Residue replacements in a nanobody directed at a Fis family transcriptional regulator

The target was a Fis family transcriptional regulator from Burkholderiaceae, or possibly one domain of it.

Target sequence: MDQASVREQSLAYHLALATCRNGHGNGHLCNELMRAIYVAWFLQQAGYGNEPVEKFKTTEHAIEDALARAHESNEWLLAGDAMPAFEGLLALHDSQLAVAPLHKIIEAERRLKHFLAGTASSPIPETDRGDF

Starting nanobody, numbered sequentially along the chain: EVQLVESGGGLVQPGGSLRLSCAASGFTISFATMSWVRQAPGKGLEWIGRINFFGDTAYNPSLKSLVTISRDNSKNTLYLQMNSLRAEDTATYYCAKAKRALINSGNIDALDYWGQGTTVTVSS

In silico complex, binder last:
Amino acid sequence: MDQASVREQSLAYHLALATCRNGHGNGHLCNELMRAIYVAWFLQQAGYGNEPVEKFKTTEHAIEDALARAHESNEWLLAGDAMPAFEGLLALHDSQLAVAPLHKIIEAERRLKHFLAGTASSPIPETDRGDF
Amino acid sequence: EVQLVESGGGLVQPGGSLRLSCAASGFTISFATMSWVRQAPGKGLEWIGRINFFGDTAYNPSLKSLVTISRDNSKNTLYLQMNSLRAEDTATYYCAKAKRALINSGNIDALDYWGQGTTVTVSS
């Protein structure tokens, strides 16, 4: 993977997380973070990484809660107790972008696009057994 | 307070086109998953499609070639473009907000706020 491209993408995602943590986030930054985490999930499914599924679910729930809160209070905050999960998954994704062949990254992005065009509730399975 | 107000219905001839609008207030539509649903006279509810939080669309396969969903975030307004209309497209058309922002549902039970509907009649 091109190191300049990895650095550019890494900076964008980590800046988005920091902005959302500091209370200056918005729906666009939450969108960018969730897309990155879903691509990280698909790359892990393809053999790039070994993070617990619970970590991915934690970040997904934190973004859903932030969006729900923004509808009620116009505040854009990610819960502080979810920050280690976000930081861990963005670090995973940095490693994936550096290591994975380009065609695997493109395939993961295509899987994201397919998910977004469908009707499934989440690409990340519920822990052990789904509760939804 | 969440409100959804549909407009743009009316009488249209077969083969015609129509664009429906859904003005949203009390929330930002670009941060929600929004659906269009219709109900023909004497029939059940039929899901048409949705635009999700990410801006991607999905459609009922039987209607996919006839409809397009879009939104104008600056006007907080959802649209349904319908083309090549037929008599069987006569229905009340509703916009609705999904319970959760990150998921789409073709399941009507996942929609928690509904507009009043706008009626489309396709007749010669």

All structures and binding outcomes described here were predicted by computation, and none was measured in an assay.

The first trial made the replacement I103E in CDR3, where Ile103 had no steady contact with the target. The mutant was predicted to bind far more avidly than the starting design and became the best design so far. Glu103 found no steady partner either, but the binder's Asn104 now lay against target Phe115 and Ser121, and its Phe53 gained a backbone hydrogen bond to target Asn31. The benefit was probably indirect, perhaps through a change in how the loop sat.

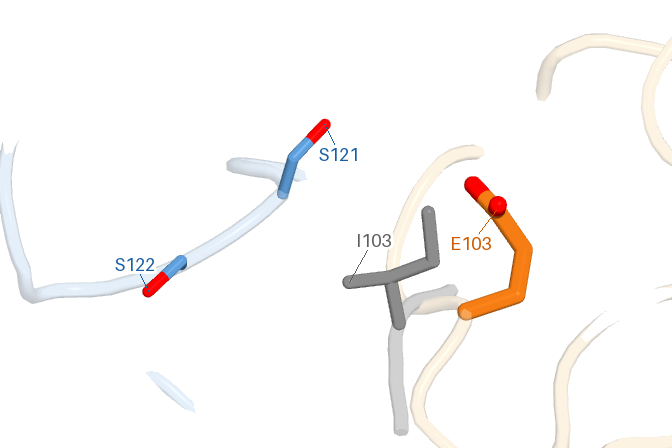
The I103E replacement, with the old side chain in gray, the new one in orange, and target Ser121 and Ser122 in blue. Each close-up shows one of several predicted models, with close polar atoms joined by dashes; the text goes by what most predictions agree on, which may be fewer bonds.

The second trial combined F54A+L102R. In CDR2, Phe54 had rested against target Asn31, Met34, Arg35, Tyr38 and Leu116, while Leu102 in CDR3 had touched target Met34 and Glu64. In silico, the pair lowered affinity sharply and was set aside. No reliable binding arrangement emerged. Both replacements removed hydrophobic cover from target Met34, a plausible cause, although their effects could not be separated.

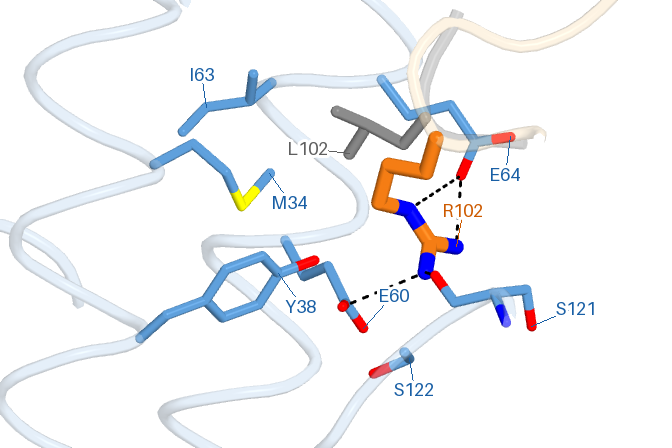
The L102R replacement with target Met34, Tyr38, Glu60, Ile63 and Glu64.

The third trial, F27Q+F54R, altered the same CDR2 ring together with Phe27 in CDR1, which had leaned on target His71. The result was a large predicted loss of affinity. Gln27 touched target His71 and Glu72. Arg54 hydrogen-bonded to target Asn31 but no longer reached Arg35 or Tyr38, and the binder's Leu102 lost contact with target Met34. A positive charge near target Arg35 may have been unfavorable, though it was not tested alone.

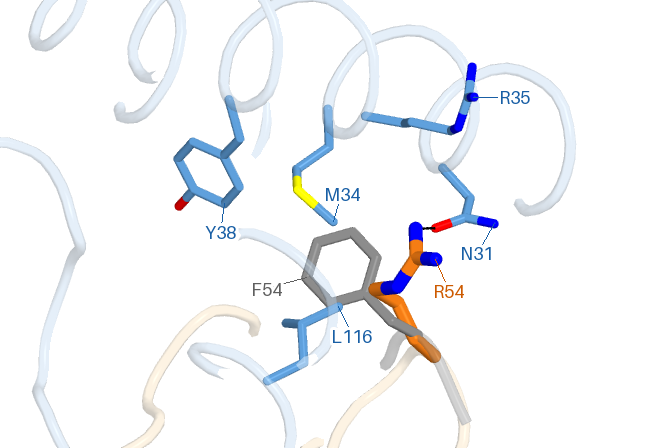
The F54R replacement with target Asn31, Met34, Arg35, Tyr38 and Leu116.

The fourth trial introduced S105G in CDR3, where Ser105 had only grazed Thr119 and Ser121 in a target loop. This mutant was expected to bind less avidly than the best design so far. Gly105 made similarly faint contact with target Thr119 and Ala120. Since the contacts changed little, the cost may have come from glycine's flexibility, which makes a loop harder to order on binding.

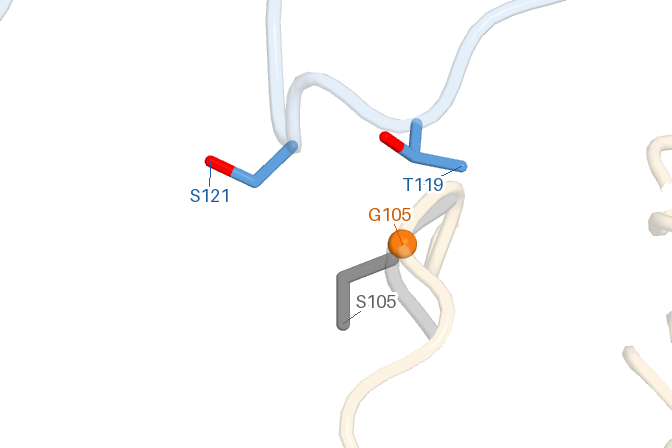
The S105G replacement beside target Thr119 and Ser121.

The fifth trial paired G26R+F53L. Gly26 in CDR1 had brushed target His71, and Phe53 in CDR2 had covered target Cys30, Asn31 and Leu67. Computed affinity fell. Arg26 remained peripheral, while Leu53 kept only target Asn31. The binder's Phe54 lost target Tyr38, and its Leu102 traded packing against target Glu64 for Tyr38 and Phe115. Leucine probably filled the ring's space poorly, but a contribution from Arg26 could not be excluded.

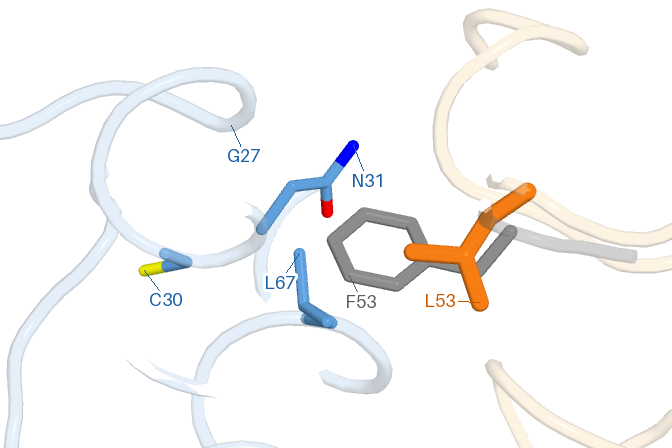
The F53L replacement with target Gly27, Cys30, Asn31 and Leu67.

The sixth trial, F53Y, added a hydroxyl to that same ring beside target Cys30, Asn31 and Leu67. The prediction was a loss of affinity. Tyr53 hydrogen-bonded to the target backbone at Gly27 and Asn31 and still touched Asn31 and Leu67, but no longer Cys30. The polar bonds apparently did not repay the lost packing and the cost of taking a hydroxyl out of water.

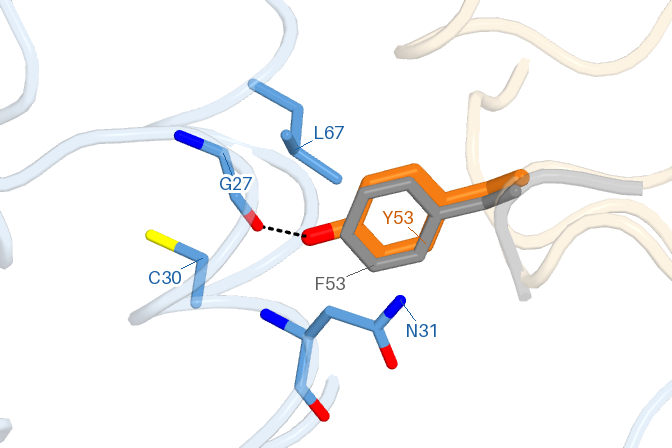
The F53Y replacement with target Gly27, Cys30, Asn31 and Leu67.

The seventh trial placed N52W in CDR2, where Asn52 had made only light contact with target Leu116 in the best design so far. The mutant was predicted to bind far less avidly. Trp52 did pack against that leucine, and contacts appeared elsewhere with target His28 and Ala117. However, the binder's Phe31 lost target Gly27, and its Phe53 lost both target Cys30 and the backbone hydrogen bond to Asn31. The bulky indole seemed to have displaced its neighbors.

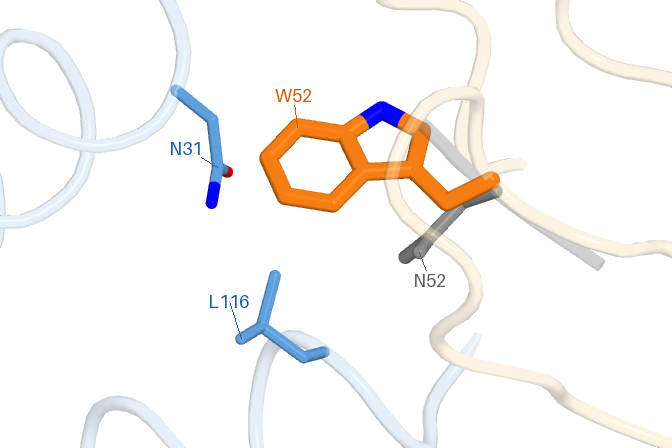
The N52W replacement near target Asn31 and Leu116.

The eighth trial, F54W, enlarged the binder ring that had spanned target Asn31, Met34, Arg35, Tyr38 and Leu116. In silico, affinity dropped steeply, and the nanobody could not be placed with confidence. Aromatic character alone was evidently insufficient, which suggested a site closely matched to the size of phenylalanine.

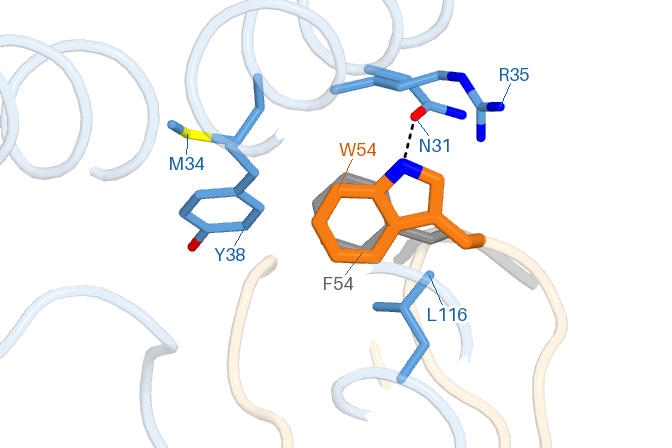
The F54W replacement with target Asn31, Met34, Arg35, Tyr38 and Leu116.

The ninth trial made R50Q in CDR2, where Arg50 had hydrogen-bonded to the target backbone at Leu116 and Gly118. A large loss of affinity was predicted, with no dependable model of the complex. Glutamine is shorter and uncharged, and probably could not reach and bridge the backbone carbonyls as arginine had.

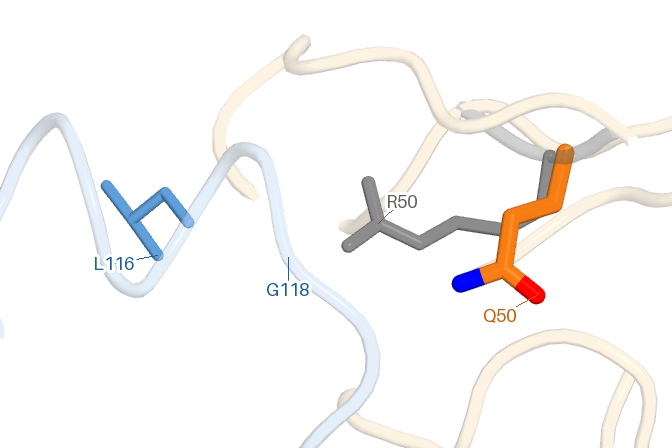
The R50Q replacement beside target Leu116 and Gly118.

The tenth trial, S105T, returned to the CDR3 serine that had skimmed target Thr119 and Ser121. The mutant was expected to bind more avidly than the best design so far, and the replacement was carried forward alongside I103E. Thr105 settled against target Ser121, a contact that the binder's Asn104 gave up. Threonine's extra methyl group may have supplied packing surface while its branching restrained the loop, consistent with the opposite result for glycine.

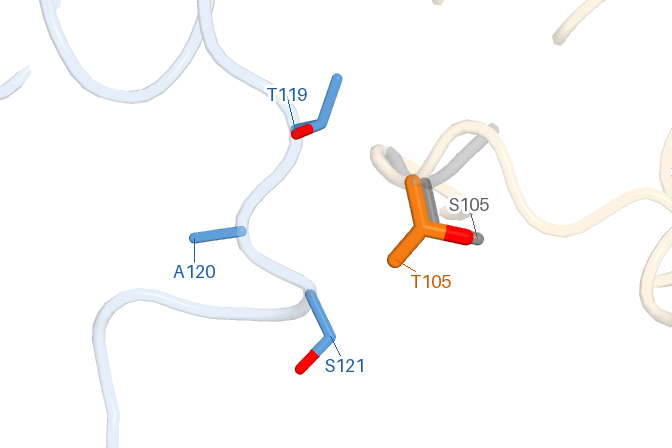
The S105T replacement with target Thr119, Ala120 and Ser121.

The eleventh trial introduced T57N in CDR2, where Thr57 had scarcely reached target Leu116 and Ala117. Computed affinity was essentially unaltered, and the replacement was not kept. Asn57 stayed just as marginal, so this position on the rim seemed indifferent to the choice between these small polar residues.

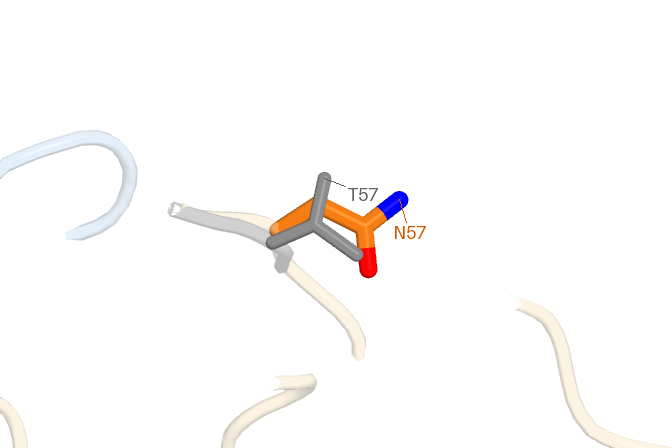
The T57N replacement, with no target residue near enough to be drawn.

The twelfth trial made N104D in CDR3. Asn104 had lain against target Phe115 and hydrogen-bonded to the target backbone at Phe115, Gly118 and Ala120. The outcome was a large predicted loss of affinity, and the binding arrangement became uncertain. Aspartate has nearly the same shape but lacks the amide that donates hydrogen bonds, so it probably confronted the backbone carbonyls with a negative charge.

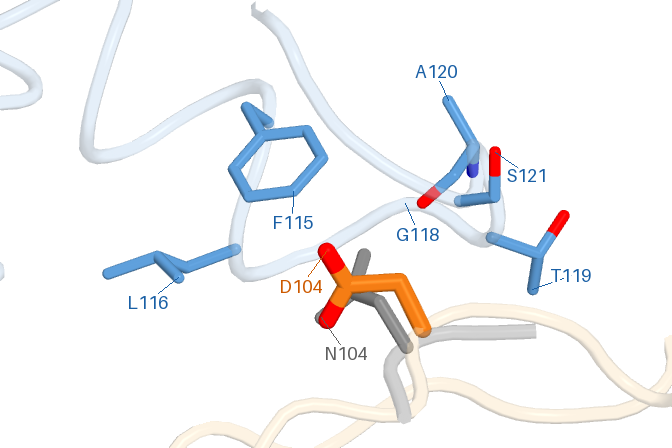
The N104D variant laid onto the earlier design's pose, with target Phe115, Leu116, Gly118, Thr119, Ala120 and Ser121.

The thirteenth trial, L102H, changed the CDR3 leucine that had touched target Met34 and Glu64 and made a backbone hydrogen bond to the latter. The mutant was predicted to bind much less avidly than the best design so far. Its contacts could not be assigned reliably, but a polar, rigid imidazole was likely a poor substitute for an aliphatic side chain beside methionine.

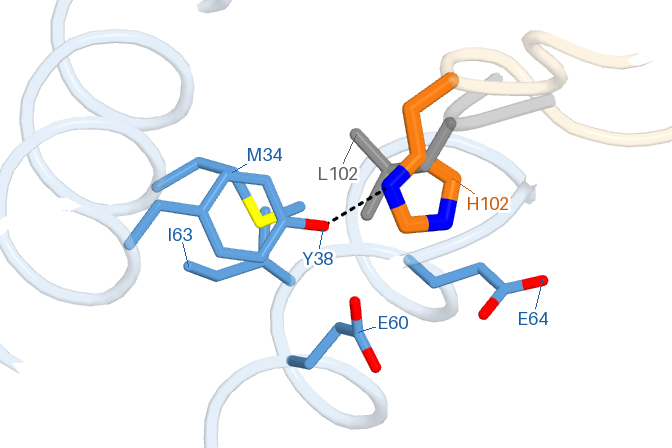
The L102H replacement with target Met34, Tyr38, Glu60, Ile63 and Glu64.

The fourteenth trial, F53V+F54Y, altered the adjacent CDR2 rings, which together had covered a target helix from Cys30 to Tyr38, along with Leu67 and Leu116. In silico, the pair lowered affinity greatly and gave no convincing complex. Shrinking one side chain and adding a hydroxyl to the other could each have spoiled the fit, and the trial did not distinguish them.

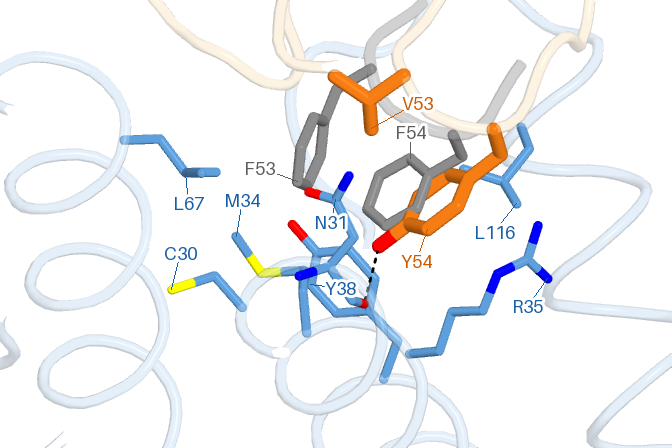
The F53V+F54Y replacements with target Cys30, Asn31, Met34, Arg35, Tyr38, Leu67 and Leu116.

The fifteenth trial tested L102F, again at the binder leucine beside target Met34 and Glu64. A large loss of affinity was predicted, and no well-defined placement was found. Because phenylalanine is also hydrophobic, the result suggested that this site selected for leucine's size and branched shape as well as its nonpolar character.

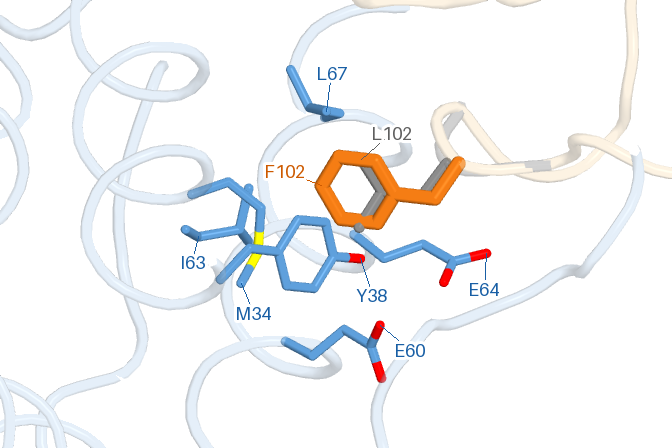
The L102F replacement with target Met34, Tyr38, Glu60, Ile63, Glu64 and Leu67.

The sixteenth trial made D56L in CDR2. Asp56 had rested on target Leu116, and in the starting design had also formed a salt bridge with target Arg35. The mutant was expected to bind less avidly than the best design so far. Leu56 still touched target Leu116, and the binder's Phe31 gained target His28. These contacts did not explain the decline.

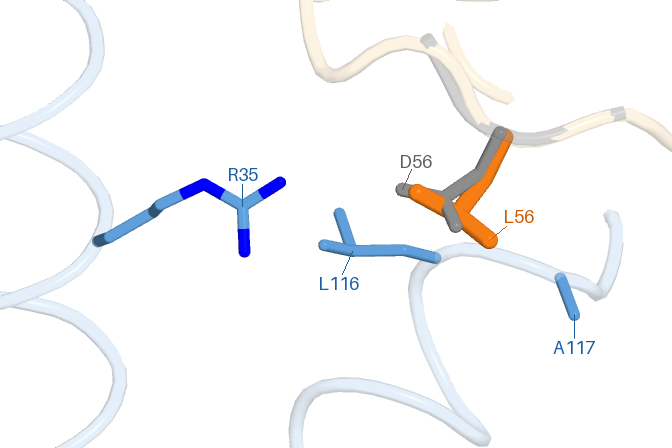
The D56L replacement near target Arg35, Leu116 and Ala117.

The seventeenth trial combined D56V+N107D, changing the same aspartate on target Leu116 and a CDR3 asparagine that had no lasting target contact. Computed affinity rose, and both replacements entered the best design so far. Val56 reached target Ala117 as well as Leu116, while Asp107 acquired no steady partner. Compact valine may have suited this helix end better than leucine, but an indirect effect of Asp107 was also possible.

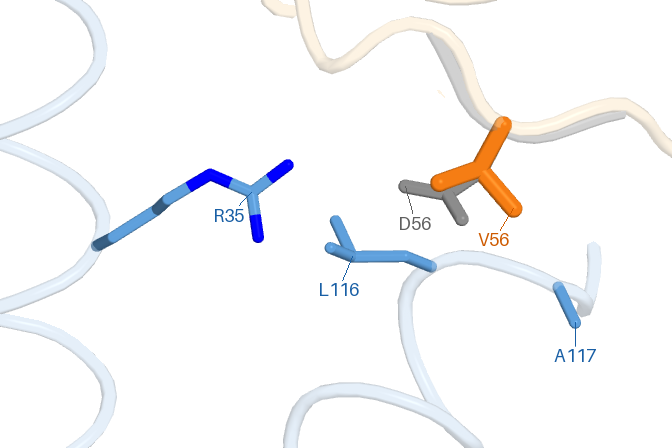
The D56V replacement near target Arg35, Leu116 and Ala117.

The eighteenth trial introduced F27P+F31I in CDR1. The binder's Phe27 had touched target His71, and its Phe31 had touched target Gly27, His28 and Trp76. The prediction was a gain of affinity, and both replacements were retained. Pro27 kept target His71, while Ile31 lay against target Ala70, His71 and Trp76. The binder's Thr28 gained a backbone hydrogen bond to target His71, and its Phe53 reached target Gly27 but lost the backbone bond to Asn31. The smaller, more constrained residues may together have seated the loop closer to target His71.

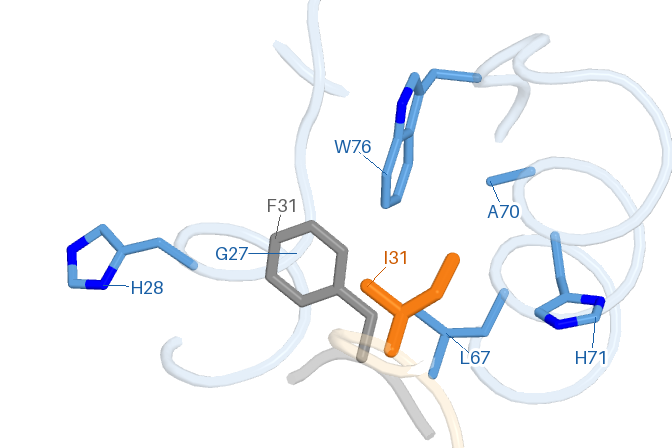
The F31I replacement with target Gly27, His28, Leu67, Ala70, His71 and Trp76.

The best design overall thus carried F27P+F31I+D56V+I103E+S105T+N107D. It was predicted to bind far more strongly than the starting nanobody, and its interface was modelled with confidence.

Final sequence: EVQLVESGGGLVQPGGSLRLSCAASGPTISIATMSWVRQAPGKGLEWIGRINFFGVTAYNPSLKSLVTISRDNSKNTLYLQMNSLRAEDTATYYCAKAKRALENTGDIDALDYWGQGTTVTVSS

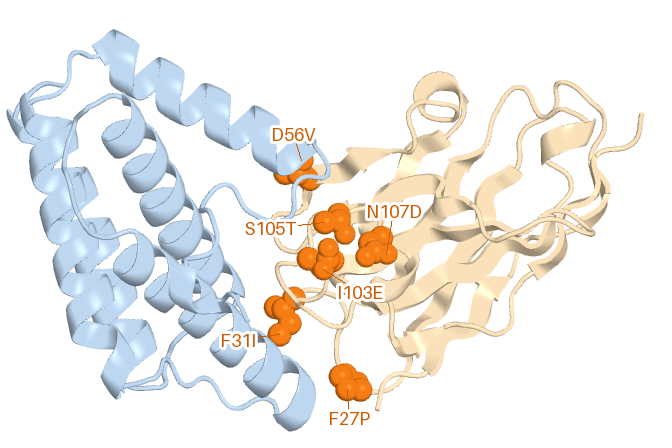
The whole final complex, with the target in pale blue, the binder in pale orange and side chains that differ from the start as orange spheres.

Taken together, the predictions favored a closely fitted hydrophobic center on the target's helices. The binder supplied it through Phe53 against target Gly27, Cys30, Asn31 and Leu67, Phe54 against target Asn31, Met34, Arg35, Tyr38 and Leu116, and Leu102 against target Met34, Ile63 and Glu64. They also favored hydrogen-bond donors, Arg50 and Asn104, facing the target backbone between Phe115 and Ala120. In the final model, target Glu64 was further held by a salt bridge from the binder's Arg100 and by backbone bonds from its Ala101 and Leu102.

Around this center, the predictions favored glutamate at binder position 103 and threonine at 105, as well as proline at 27 with isoleucine at 31, and valine at 56 with aspartate at 107, these last four being supported only as pairs. They disfavored glycine at 105, leucine at 56, tryptophan at 52, a shorter neutral side chain at 50 and an acid at 104. Every variant that altered the binder's Phe53, Phe54 or Leu102 lowered predicted affinity, so the modelled gains came from preserving those residues and adjusting their surroundings.